Side-chain swaps in a minibinder against a Corallococcus HEAT repeat protein

The target is a HEAT repeat domain-containing protein from Corallococcus.

Target sequence: MMDAKAHRWLVNELDKWRVPVDLLELRKRGPEVFDALVEILEQGQLSARQRVNALWALSELSLYRGTFLARNTVLTRLAKTLVVGDEQELREAAARVLVHQFFQQVGHADLRPLLSAEELKSLLERAEALGLSDEVRDGVWSSFNRDTARRRPSE

Starting minibinder sequence: SEEEKREGFREYVEKAIEAARFYIEKVLEDARDNGLDKEEAVGSIEVIVYYYQQQLKWFSADVPSAETRRRLREALAELDRIQREALAELERI

Predicted complex (target, then binder):
Amino acid sequence: MMDAKAHRWLVNELDKWRVPVDLLELRKRGPEVFDALVEILEQGQLSARQRVNALWALSELSLYRGTFLARNTVLTRLAKTLVVGDEQELREAAARVLVHQFFQQVGHADLRPLLSAEELKSLLERAEALGLSDEVRDGVWSSFNRDTARRRPSE
Amino acid sequence: SEEEKREGFREYVEKAIEAARFYIEKVLEDARDNGLDKEEAVGSIEVIVYYYQQQLKWFSADVPSAETRRRLREALAELDRIQREALAELERI
Repeated sequence: MMDAKAHRWLVNELDKWRVPVDLLELRKRGPEVFDALVEILEQGQLSARQRVNALWALSELSLYRGTFLARNTVLTRLAKTLVVGDEQELREAAARVLVHQFFQQVGHADLRPLLSAEELKSLLERAEALGLSDEVRDGVWSSFNRDTARRRPSE
Repeated sequence: SEEEKREGFREYVEKAIEAARFYIEKVLEDARDNGLDKEEAVGSIEVIVYYYQQQLKWFSADVPSAETRRRLREALAELDRIQREALAELERI
């Protein structure tokens, strides 16, 4: 359970623009930080900027191998919800997270059940209909198309 | 603000490279000491590098400038170098 000092630290870190969260502090605080970030996103706590940064922090915490499948399962579930949500900043960040989750499957077959190409395409189409900036739209579709091409063996 | 975004990107470049090195070293430690399969270690290293290269590209688009383009180019090259060194180290394990 995260104490009040640690929680204050986390809230302050999330208030920075485009957080690269302090990895040493993240590692030292372990799974409690992950759980707090999930709660912030699920319950809509803090500002939109802070929630976007929470999603980025979850993405970084999901790179560590020791909890790789478990964390990416949670992250993918959250991103699927957020990518069709009402807040454009969070929708855009979630779209970027999802295309990265899809890329990770190239090197990590155990992640493939978490997100199919068909489901990702459907989610990106829905997100686009709800509103994506030109930059995010073009970027996520470019990534999706490139990674889908890599998966389709010539026979 | 533009200045806030520029300062944030500069900080992110430094932190992203530091983070990539940290996560890659954990992969190499696992390959040396904890029975991590080499093929899986290669995949993990590639995913880590790709993650930070994509994040850098995404963030740089918010702060277009000659300085941002230079920092991005240097950071992407540094991440490529880190990957090559890590894969070479892994081969020696």

Every structure and outcome here is a computed prediction, and none has been measured.

What happens with Y23L, on the binder's first helix? The tyrosine rests against target L23, L63 and Y64 and hydrogen bonds to the backbone of target E60. Predicted affinity increases, and this mutant becomes the working design. The leucine sits against target R27 and L63. Nearby, binder V27 and D30 both reach target Y64, although binder E40 loses its salt bridge to target R65. The smaller side chain may let this helix settle closer to the target.

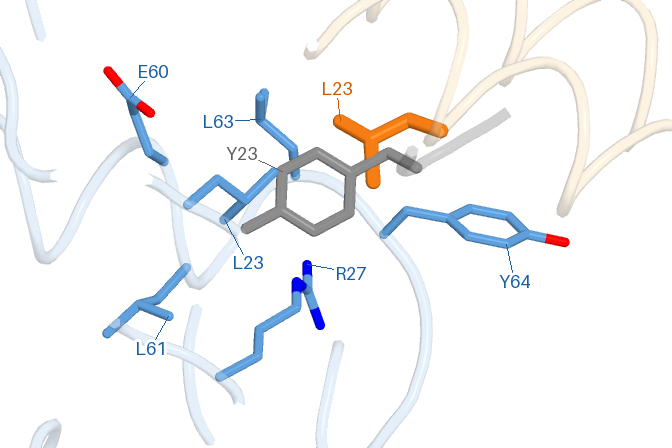
Binder swap Y23L, with the old side chain in gray, the new one in orange and target residues, including R27, E60, L63 and Y64, in blue. Each close-up shows one of several predicted models, with close polar atoms joined by dashes; the text follows the consensus of the predictions, so the two can differ.

Binder D30, farther along that helix, now hydrogen bonds to target Y64 and forms a salt bridge with target R65. How does D30S fare? It ranks worse than the working design. Serine makes no lasting contact, and binder V27 slips off target Y64. The aspartate's reach and negative charge probably help secure this end of the helix.

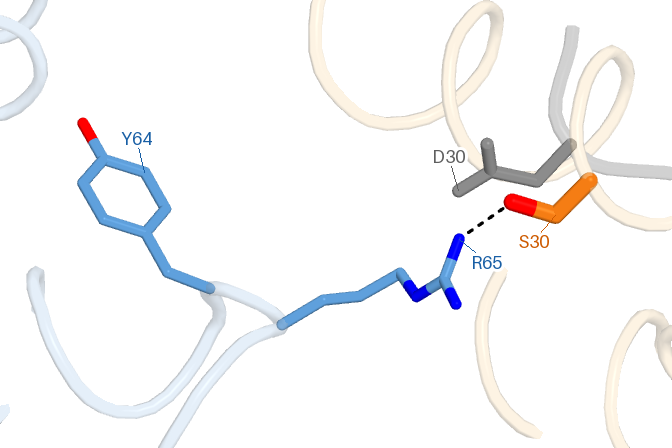
Binder swap D30S beside target Y64 and R65.

On the binder's second helix, Q55 lies against target W56 and hydrogen bonds to target R96. What does Q55V do? Computed binding goes down. Valine still meets W56 but cannot make the hydrogen bond, and binder V27 and D30 let go of target Y64. Despite new contacts elsewhere, the result suggests that this site prefers a polar group.

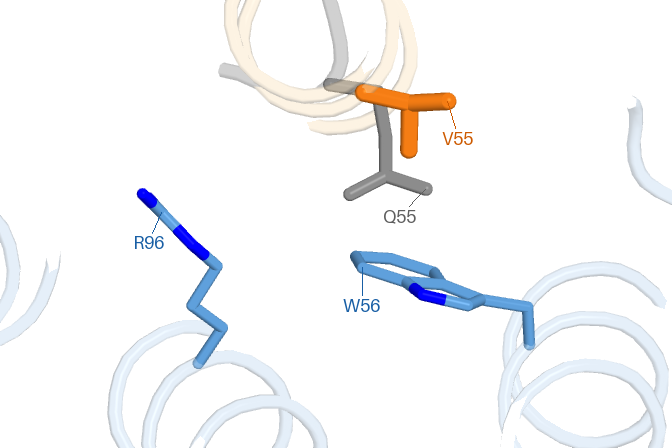
Binder swap Q55V beside target W56 and R96.

What about Y51E, which replaces a second-helix ring nestled among target S59, E60, L63 and H100? The mutant is predicted to bind far more weakly. Glutamate hydrogen bonds to S59 and H100 and still touches L63. Those bonds apparently cannot make up for removing the ring and placing a negative charge near target E60.

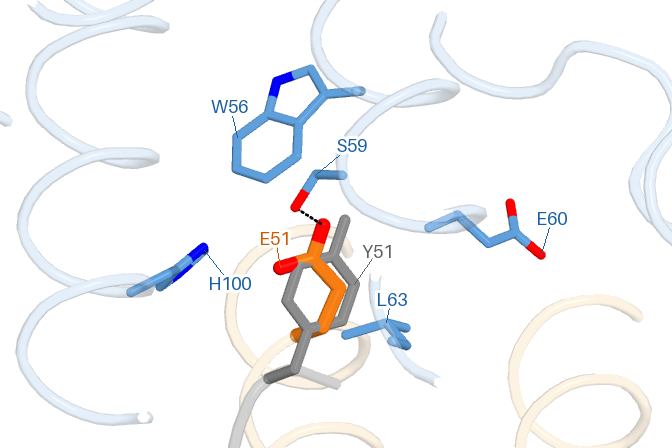
Binder swap Y51E among target S59, E60, L63 and H100.

Binder E18, on the first helix, only grazes target L24. Which way does E18W move the prediction? The swap is disfavored by the calculation. Tryptophan does settle against L24, and the second helix gains contacts too, while binder V27 loses target Y64. These contacts offer no clear explanation for the decline.

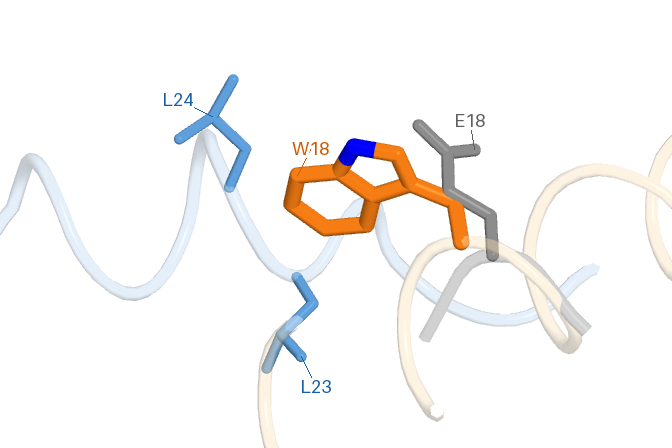
Binder swap E18W near target L23 and L24.

Return to binder Y51, with its ring against target S59, E60, L63 and H100. How does Y51N compare with the working design? Predicted affinity decreases. Asparagine touches L63 and hydrogen bonds to H100, but no longer lies against S59 or E60. It is probably too small to fill the space the ring occupies.

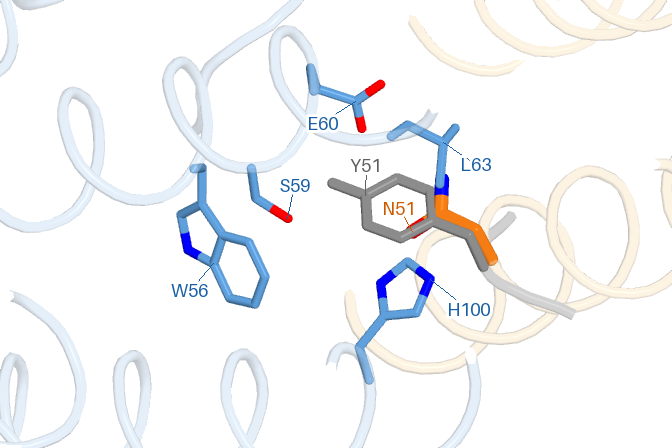
Binder swap Y51N among target S59, E60, L63 and H100.

And E18L, at the binder glutamate that brushes target L24? Computed binding is about the same, so the working design keeps E18. Leucine also just skims L24, and binder V27 and D30 lose their contacts with target Y64. Taken with the tryptophan mutant, this suggests that a hydrophobic side chain has little to gain here.

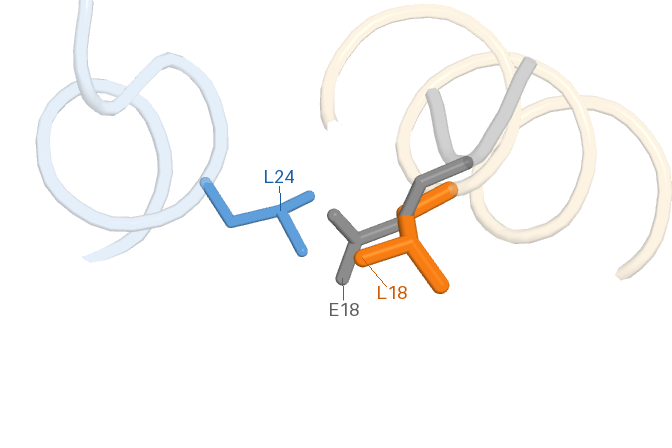
Binder swap E18L near target L24.

What if Y51Q puts a longer amide where the binder's tyrosine meets target S59, E60, L63 and H100? This mutant ranks worse. Glutamine hydrogen bonds to S59 and H100 and touches L63, while binder V27 and D30 part from target Y64. All three replacements point to a need for the ring's broad surface, and the steeper fall with glutamate suggests an added cost of charge.

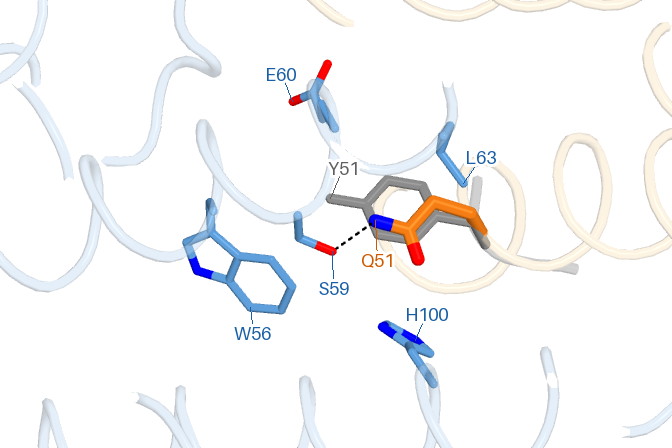
Binder swap Y51Q among target S59, E60, L63 and H100.

Binder Q55 still leans on target W56 and hydrogen bonds to target R96. What comes of shortening it with Q55N? The mutant is predicted to bind more tightly, and the swap joins Y23L in the working design. Asparagine loses the R96 bond and hardly reaches W56, and binder Y51 eases off target E60. On the first helix, however, binder E11, Y12 and E18 gain contacts with target V21, V19 and L24, respectively. A shorter side chain that remains polar and neutral may let the whole binder seat better.

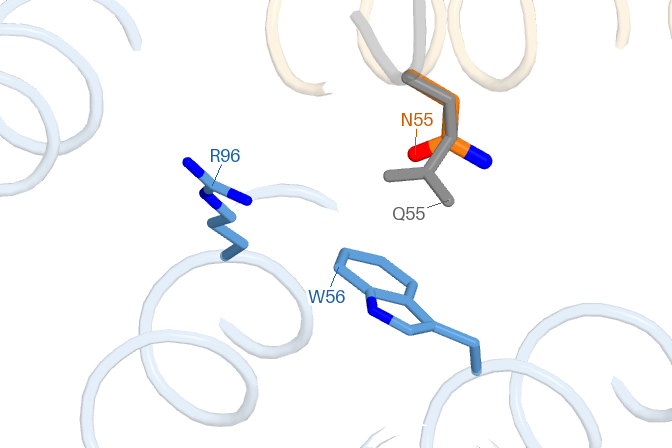
Binder swap Q55N beside target W56 and R96.

How does the calculation treat K26Y, at a first-helix lysine in only faint contact with target Y64? Computed binding goes down. The tyrosine lies against target R65, but binder V27, D30 and S44 all lose target Y64, even as binder L23 picks it up. The bulky ring may disturb the arrangement around that target tyrosine.

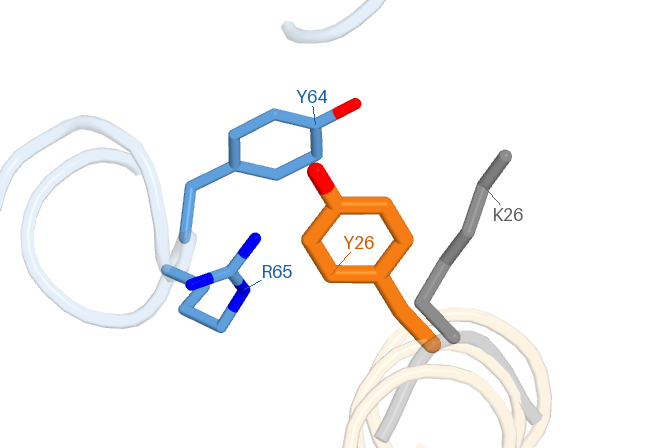
Binder swap K26Y beside target Y64 and R65.

Binder E46, on the second helix, scarcely reaches target F103. What does reversing its charge with E46K do? Predicted affinity decreases. Lysine is just as peripheral, while the first helix trades contacts, with binder L23 leaving target R27 and binder E11 leaving target V21. No direct contact explains the result, though a less favorable charge balance is possible.

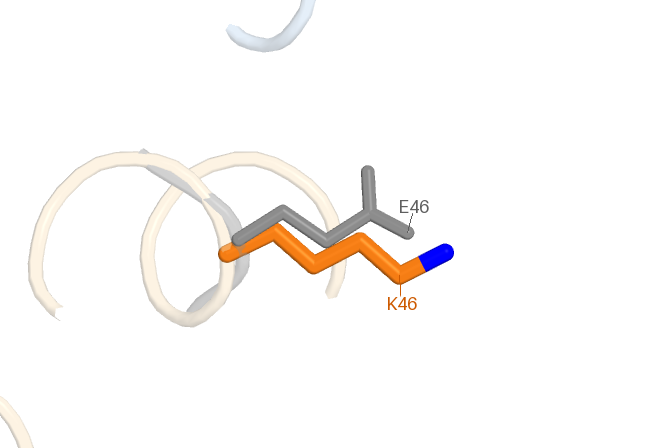
Binder swap E46K, with no target residue close enough to be drawn.

What follows from Y52K, where a second-helix tyrosine hydrogen bonds to target E60 and presses against both E60 and L63? The mutant ranks far worse. Lysine forms a salt bridge with E60 but gives up L63, and several first-helix contacts disappear. A charge pair seems a poor substitute for a ring that offers both nonpolar surface and a hydrogen bond.

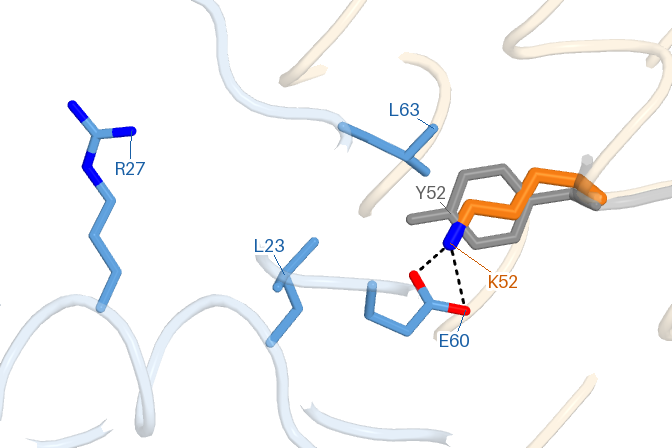
Binder swap Y52K among target L23, R27, E60 and L63.

Binder Y50, on the same helix, rests on target F103 and hydrogen bonds to target R146. What follows from Y50E? Computed binding goes up, and the swap is carried into the working design. Glutamate keeps the F103 contact and forms a salt bridge with R146, with no contacts changing elsewhere. The likely gain is a complementary charge at little cost in packing.

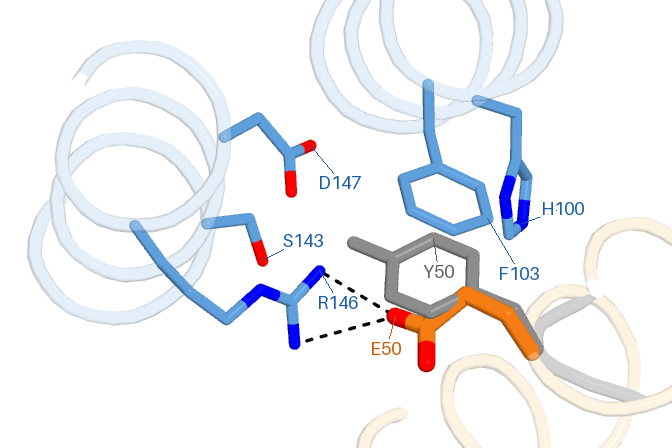
Binder swap Y50E near target H100, F103, S143 and R146.

Does E91R, at a position on the binder's third helix with no stable target contact, change anything? Predicted affinity is essentially unchanged, and the swap is not kept. Arginine also stays clear of the target, which probably explains the result. Binder D30 loses its salt bridge to target R65 at no evident cost.

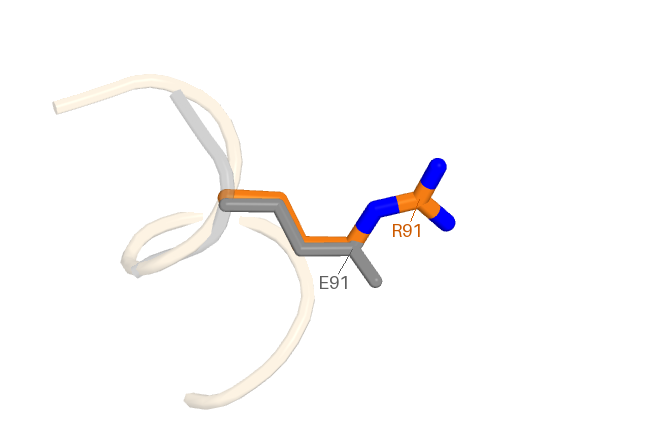
Binder swap E91R, with no target residue near enough to show.

In the current working design, binder N55 lies against target W56 and hydrogen bonds to target H100. How does N55D, similar in shape but charged, fare? It is strongly disfavored by the calculation. Aspartate forms a salt bridge with target R96 in place of both contacts, and the first helix loses contacts with target V21 and L24. A charge may be costly to bury here, and pairing it with R96 may shift the binder.

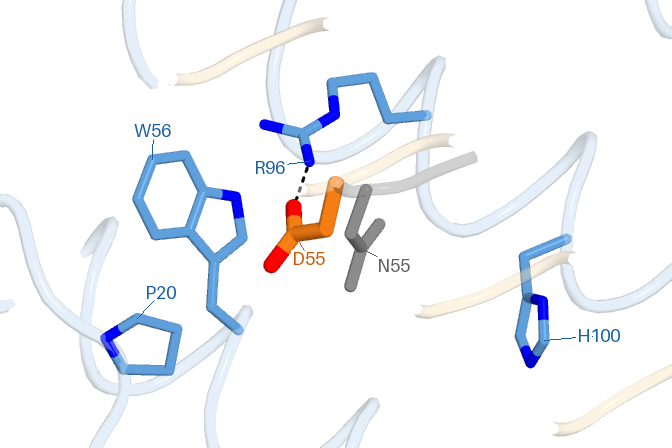
Binder swap N55D among target W56, R96 and H100.

The best design of the series carries Y23L, Y50E and Q55N. It ranks far better than the start, and its interface is predicted with confidence.

Final sequence: SEEEKREGFREYVEKAIEAARFLIEKVLEDARDNGLDKEEAVGSIEVIVEYYQQNLKWFSADVPSAETRRRLREALAELDRIQREALAELERI

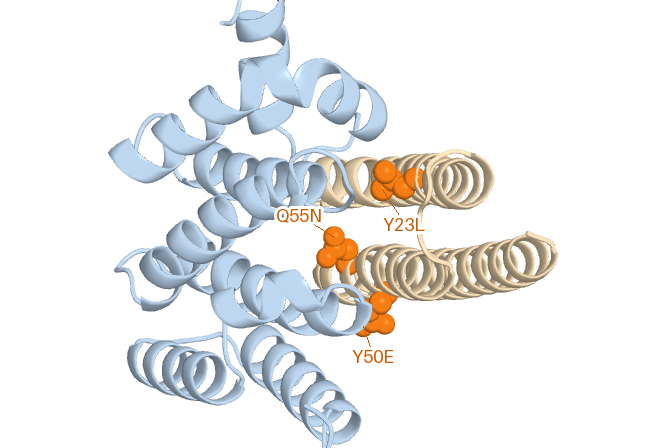
The whole final complex, with the target in pale blue, the binder in pale orange and the side chains changed by Y23L, Y50E and Q55N as orange spheres.

What, then, does this target want from a binder? On the second helix, the predictions favor tyrosines at 51 and 52, covering target L63 and its neighbors, a short neutral amide at 55 by target W56 and H100, and an acid at 50 facing target R146. On the first helix, they favor leucine over tyrosine at 23 and aspartate at 30, beside target Y64 and R65. Binder W58 and F59 add aromatic contacts around target W56, though neither is varied here.

The predictions argue most strongly against trading the rings at binder 51 and 52 for charged side chains, or placing an acid at 55. They also disfavor amides at 51, valine at 55, serine at 30, lysine at 46 and bulky rings at 18 or 26. In this series, a swap that adds a salt bridge of its own is favored only where the side chain also keeps its packing.